How does an antibody grip a surface that is largely content in water? Our target, an SH3 domain-containing protein from Arenimonas, presents loops and strands on which charged and polar side chains mingle with a few aliphatic ones. A binder has to cover the greasy parts while replacing the hydrogen bonds that the polar parts give up.

The target sequence is: MSTLKAINATVTGSQEGPDAIPLTLKPGDVVHVRHPHPDRPGYVWAEDGQLSAGWMPMDLVDTNAGQPQARAEYCSAELTVSPGDTVRLIWEDPAHGACWCEDRHSERGWIRNEHLRFEVPKD

We start from this antibody Fv: VH: EVQLVQSGAEVKKPGSSVKVSCKASGGTFSAPPLSWVRQAPGQGLEWMGVIDPKKGYRNYAQKFQGRVTITADESTSTAYMELSSLRSEDTAVYYCARNGDNTHAFAYWGQGTLVTVSS VL: NFMLTQPHSVSESPGKTVTISCTRSSGDIGDNYFQWYQQRPGSAPTTVIYEDNKRPSGVPDRFSGSIDSSSNSASLTISGLKTEDEADYYCQSFDFPVRVFVFGGGTKLTVL

Predicted starting complex, target first:
Amino acid sequence: MSTLKAINATVTGSQEGPDAIPLTLKPGDVVHVRHPHPDRPGYVWAEDGQLSAGWMPMDLVDTNAGQPQARAEYCSAELTVSPGDTVRLIWEDPAHGACWCEDRHSERGWIRNEHLRFEVPKD
Amino acid sequence: EVQLVQSGAEVKKPGSSVKVSCKASGGTFSAPPLSWVRQAPGQGLEWMGVIDPKKGYRNYAQKFQGRVTITADESTSTAYMELSSLRSEDTAVYYCARNGDNTHAFAYWGQGTLVTVSS
Amino acid sequence: NFMLTQPHSVSESPGKTVTISCTRSSGDIGDNYFQWYQQRPGSAPTTVIYEDNKRPSGVPDRFSGSIDSSSNSASLTISGLKTEDEADYYCQSFDFPVRVFVFGGGTKLTVL
């Protein structure tokens, strides 16, 4: 995963992060897969063996082990944003249609590409 | 091996507060969450709340919301539970309990602390 | 929040098999893992089953756990009962939406 230089983007749609302590997974961490996301194909609600839960791409879940487990590092945090907000892009995840961003309060999390308008950097 | 060692028994008057300590040894304090569970004489286990020091998170059972405070001091590997506005029905053995790795099971239990609330 | 209901007591003779139920009041039993604890008088609880049907190291294989979706319940089964199995038994789960741990009311097992 490559890190972009800090590029601003404008939020064009609302999203609200789930009311949960975000997952912070390492390869091999057990996950409990609950149900698919109603609006995002390929995402599932996942819960760890502790207190954390969140939306997670199903392709990051290794189902060939005896119990489902994370196949890679993953943080499930999602930013709560409204149209007109400016965020800093940290990196893109084109496979899952989202960007890892930082808001004006220095909080980090995913924002879906459909809620972003990317700005062209000034020289 | 992880061991949880709690502070000694206490006798308290109604209306006062109690603070019970739980010191972890033989492992890291901050890896899995730690809960407090009480048991009144002849009664069942009652979960009071949890702290996750690594994630800075706390949650309490609704029954104790507003009366219980759970804290942790990572430098001493010690968790604390403070219960205020004590009543006679708060007489119980108070346990600290720690989750096992990647499980909601309480794998490690302290020895329990008897708190007696009487006039 | 859901509640977990256990029978108050069960009894059975040495060498026989006993099953202790734990019924979830609302929602699907399969939404959360279940744990079982044994508590002898004057002692802290110890885990005998975790994640529905797993045994910690040192727990005899005569202890087993199961889930029954049709009755919305978890069960602890102890075969080949020994007098040392006489204890209180608690089921436990975790309610992720509200992030609370839930205990059943406990079952006193008498071995006669």

HC and LC denote its heavy and light chains, each numbered sequentially rather than by an antibody scheme. Every structure and outcome here is a prediction, and none rests on a binding measurement. Each mutant is built on, and compared with, the best design so far, which we call the reference.

Let us begin with HC K55R and LC F96Y. This mutant ranks lower than the start. The mutations keep a positive charge in CDR-H2 and an aromatic ring in CDR-L3, but neither the start nor the mutant docks convincingly, so we have no contacts to explain the drop.

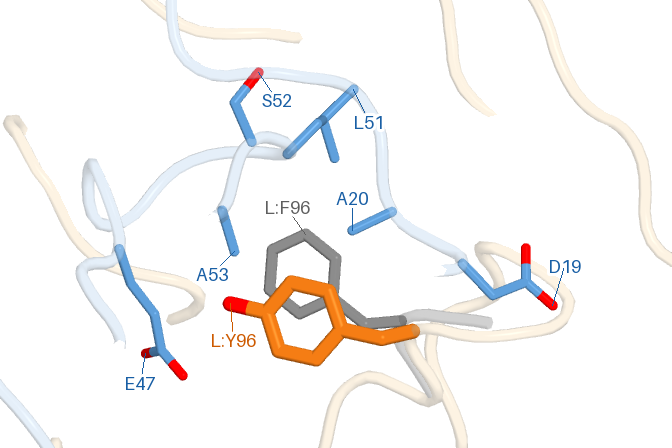
LC F96Y near target E47 and L51, with the old binder overlaid on the new pose; in the close-ups, old side chains are gray, new ones orange and target residues blue. Each close-up shows one of several predicted models, with close polar atoms joined by dashes; some don't hold up in repeat predictions, and the text doesn't count them.

HC N102T/T103D, in CDR-H3, also ranks lower. It shifts a beta-branched threonine along the loop and adds a negative charge. The binding geometry is still uncertain, and we cannot say which change costs more.

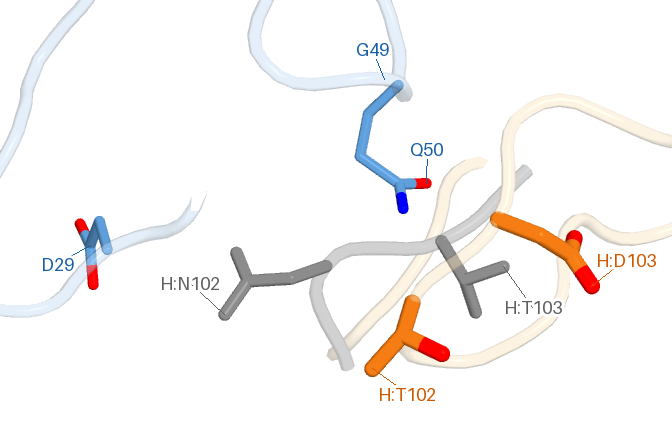
HC N102T/T103D with target D29, G49 and Q50.

Pairing HC N99D with LC F96Y lowers the rank as well. An amide in CDR-H3 becomes a carboxylate and the CDR-L3 ring gains a hydroxyl, again with no trustworthy interface to inspect.

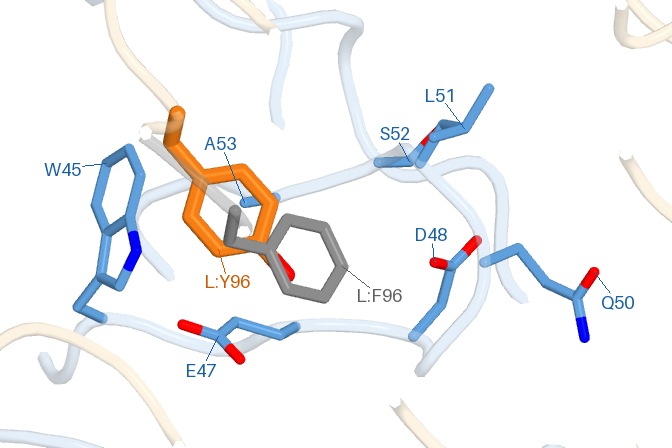
LC F96Y with target W45, E47, L51 and their neighbors.

HC P32N ranks about level with the start, which remains our reference. Asparagine frees the CDR-H1 backbone and offers hydrogen bonds, but that alone does not settle the antibody onto the target.

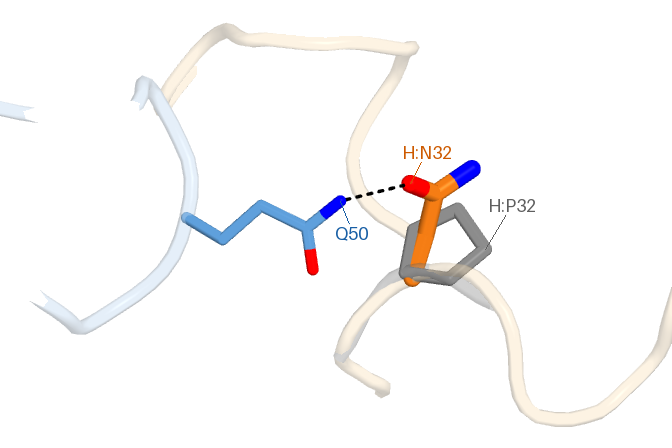
HC P32N near target Q50, with the old binder overlaid on the new pose.

With HC Y57D/H104A, the rank falls. CDR-H2 exchanges an aromatic ring for an acid, and CDR-H3 an imidazole for a methyl group. Lost packing surface may matter, though the placement is too doubtful to tell.

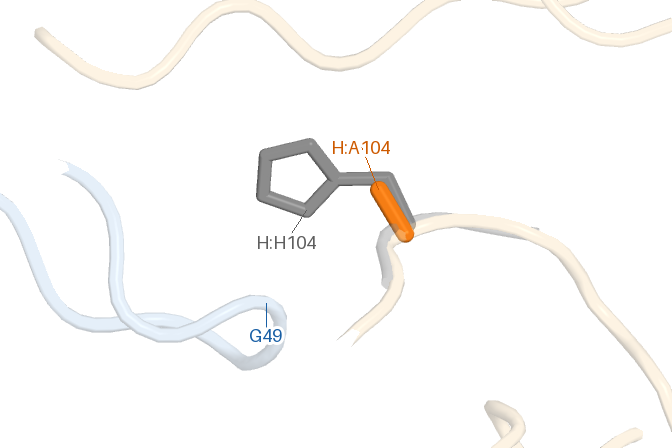
HC H104A near target G49, with the old binder superimposed on the new pose.

LC K54R, in CDR-L2, ranks lower too. The charge is preserved, and with no reliable complex on either side, the cause is unexplained.

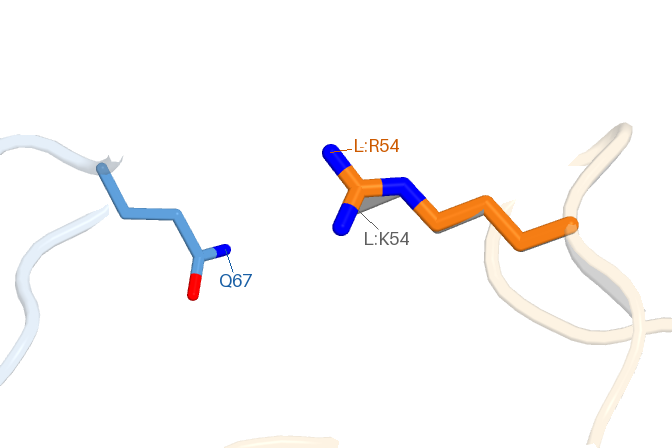
LC K54R near target Q67, with the old binder overlaid on the new pose.

Now take HC H104P. It ranks far higher and becomes the reference. With histidine there is no dependable binding mode; with proline there is one, although the proline itself only grazes target G49. So small a contact seems unlikely to account for so large a gain. More plausibly, the ring restricts the CDR-H3 backbone to a shape that suits this target loop. Alanine lacks that constraint, which fits its earlier result, although there it comes with a second mutation.

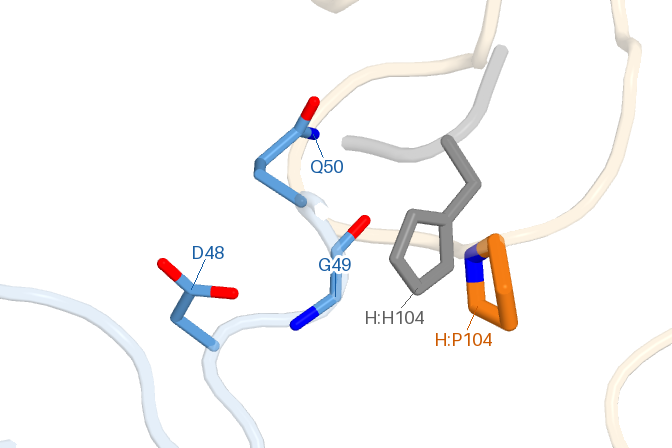
HC H104P with target D48, G49 and Q50.

Adding HC P32N and LC N32I gives a mutant that ranks higher, and both are carried forward. Where HC P32 rests against target Q50, asparagine makes a hydrogen bond to it, a natural role for an amide facing a glutamine. HC P104 also settles against target G49, while HC K55 loses a hydrogen bond to the target Q50 backbone. LC position 32 only brushes target R34, before and after. The new bond is a tempting explanation, and may need an already seated CDR-H3, since HC P32N alone is neutral in the starting design. But we cannot separate its share from that of LC N32I.

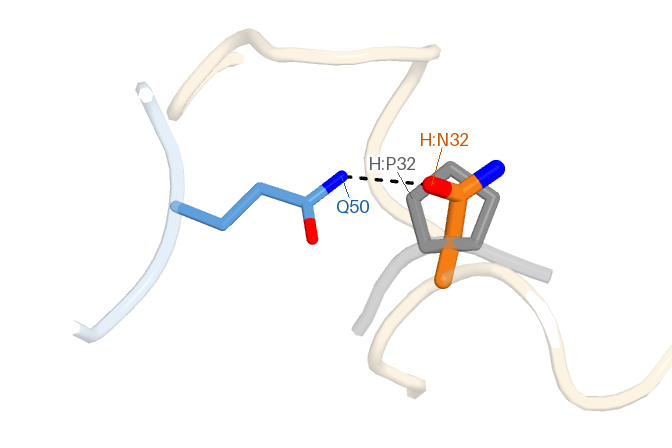
HC P32N beside target Q50.

HC T103V with LC G30I ranks far lower. In the reference, HC T103 makes a backbone-to-backbone hydrogen bond with target G49, and the backbone of LC G30 bonds to target R34. The mutant no longer has a well-defined placement. Why should side chains matter to backbone bonds? Glycine permits turns that isoleucine strains, and valine lacks the hydroxyl with which threonine can brace a loop. Either mutation could therefore pull the main chain out of position.

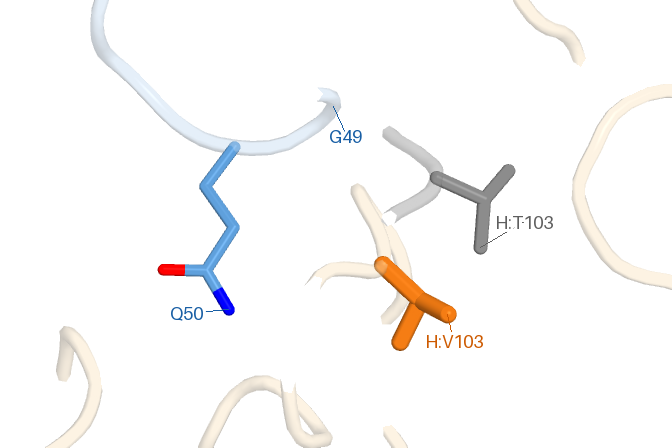
HC T103V with target G49 and Q50.

LC F101Y leaves the rank essentially unchanged, and we keep phenylalanine. Both rings lie against target L51 from CDR-L3, so the hydroxyl seems to add little to a nonpolar contact. The backbone bond between HC T103 and target G49 disappears without evident cost, which suggests that losing this bond alone would not explain the previous mutant.

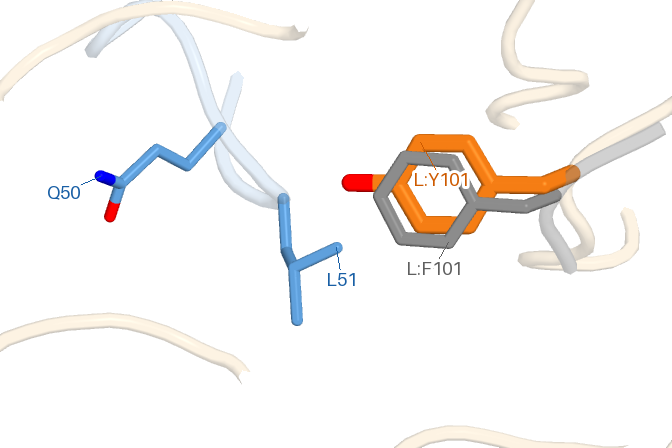
LC F101Y with target Q50 and L51.

Combine HC D52S with LC R99Y, and the design ranks far lower. Locally, the tyrosine looks attractive. Arginine touches target I21, whereas tyrosine covers target A20, I21 and L51 and hydrogen-bonds to the backbones of the latter two. The LC I32 backbone also gains a bond to target R34. But HC S52 scarcely reaches target L51, where aspartate fits snugly, and three other contacts go: HC Y57 with target L51, HC P104 with target G49, and LC P97 with target D19. The large ring may displace its neighbors, or the small serine may leave CDR-H2 unsupported. Either way, a richer set of contacts at one residue can accompany a poorer design.

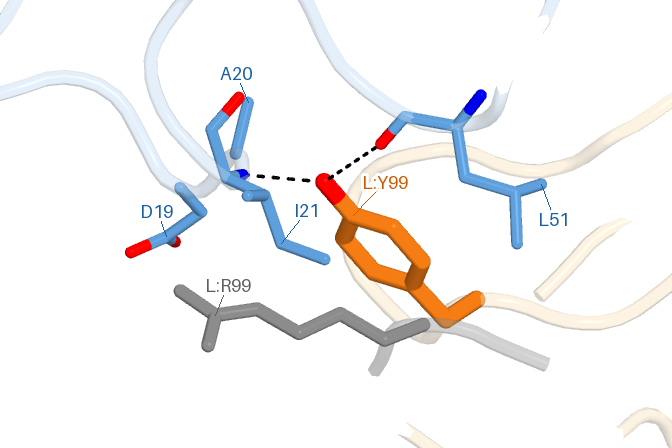
LC R99Y with target D19, A20, I21 and L51.

HC R58I together with LC F96Y ranks about the same, and neither is retained. HC position 58 makes no lasting contact in either form. LC F96 lies across target A20, E47, L51, S52 and A53; tyrosine adds a hydrogen bond to target E47 but gives up A20 and S52. This looks like an even trade of packing for a polar bond.

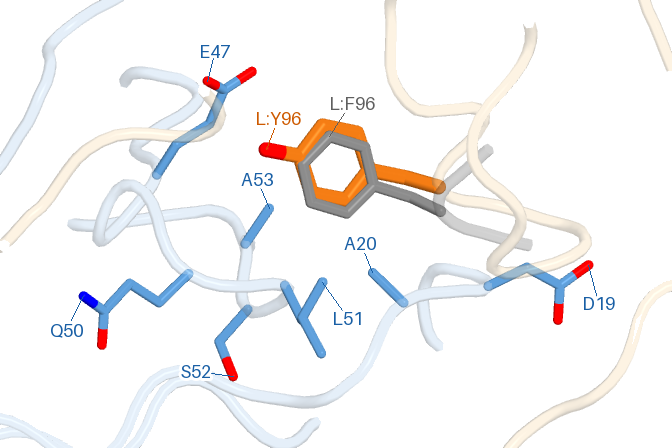
LC F96Y among target A20, E47, L51, S52 and A53.

The single mutation HC K55F sends the rank far lower. The CDR-H2 lysine forms a salt bridge with target D48. Phenylalanine has no charge to offer that carboxylate, and the model can no longer place the antibody reliably. The ion pair probably helps anchor the complex. Charge may not be the whole story, since the mutant with arginine here also ranks lower, albeit in the starting background and alongside LC F96Y.

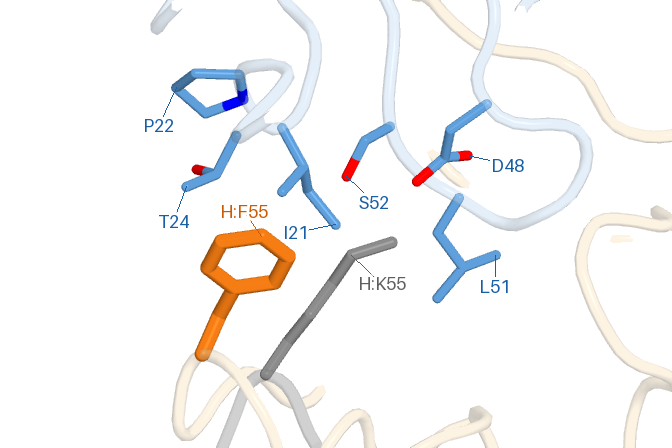
HC K55F with target I21, D48, L51 and nearby residues.

LC F34I/P97H ranks higher and takes over as the reference. Position 34, in CDR-L1, has no persistent contact with the target before or after. In CDR-L3, histidine lies against target D19 just as proline does. What is new is close by: LC R99 now hydrogen-bonds to the target D19 backbone. Removing proline may let the loop adjust, or isoleucine may repack the antibody beneath it, and the paired mutations leave both readings open.

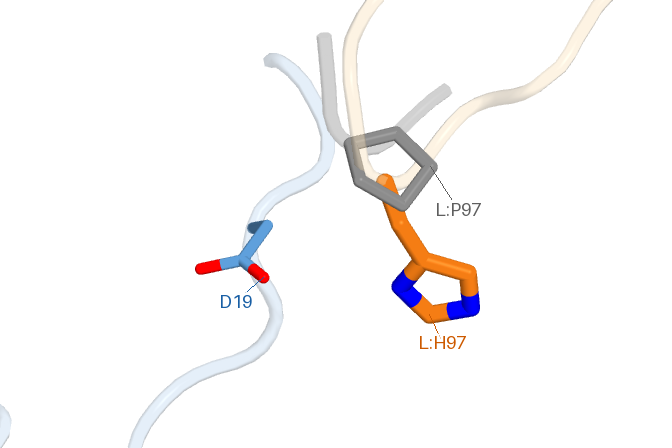
LC P97H beside target D19.

For HC A31V with LC D31E, the rank hardly moves, so the reference stands. Valine loses the alanine's glancing contact with target Q50, while glutamate meets target H35 much as aspartate does. Both positions appear to tolerate a little extra bulk without profiting from it.

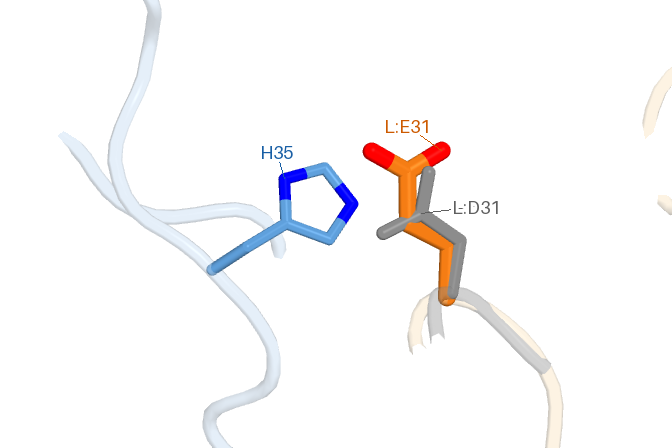
LC D31E beside target H35.

LC E51L ranks lower. This CDR-L2 position only skims target H32 with either side chain, yet the mutant loses the hydrogen bond from LC Y33 to that histidine. Glutamate may help orient these polar groups, a supporting job that leucine cannot do.

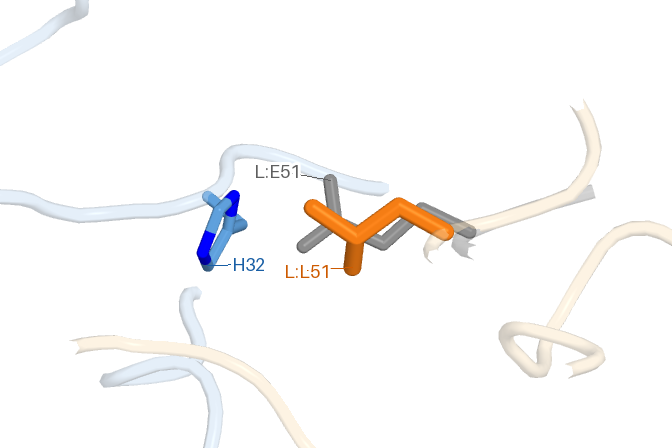
LC E51L near target H32.

The best design, then, carries HC P32N/H104P and LC N32I/F34I/P97H. It ranks far higher than the start, and its interface is predicted with confidence.

Its sequence is: VH: EVQLVQSGAEVKKPGSSVKVSCKASGGTFSANPLSWVRQAPGQGLEWMGVIDPKKGYRNYAQKFQGRVTITADESTSTAYMELSSLRSEDTAVYYCARNGDNTPAFAYWGQGTLVTVSS VL: NFMLTQPHSVSESPGKTVTISCTRSSGDIGDIYIQWYQQRPGSAPTTVIYEDNKRPSGVPDRFSGSIDSSSNSASLTISGLKTEDEADYYCQSFDFHVRVFVFGGGTKLTVL

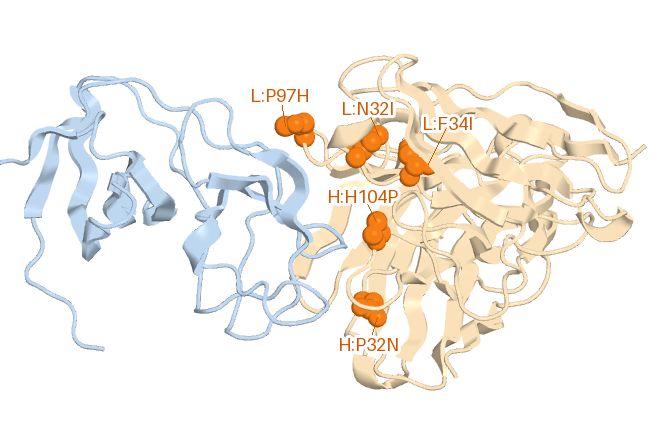
The final complex, with the target pale blue, the binder pale orange and side chains that differ from the start as orange spheres.

So what does this target want? The predictions favor a close, mostly nonpolar enclosure for target L51, formed by HC P33, V50, D52 and Y57 with LC F94, F96 and F101. Beside it, they favor a lysine at HC 55 for target D48, an amide at HC 32 for target Q50, and above all a proline at HC 104, in a loop whose backbone bonds to target G49 and Q50.

On the flanks, the favored design keeps glycine at LC 30 for target R34, tyrosine at LC 33 with a supporting glutamate at LC 51 for target H32, and histidine and arginine at LC 97 and 99 for target D19 and I21. Extra hydroxyls on the CDR-L3 rings bring no evident gain. For predicted binding, avoid swapping the charges at HC 55 or LC 51 for hydrophobic groups, be wary of changing residues that bind through their backbone, and do not buy new contacts at the expense of the enclosure around target L51.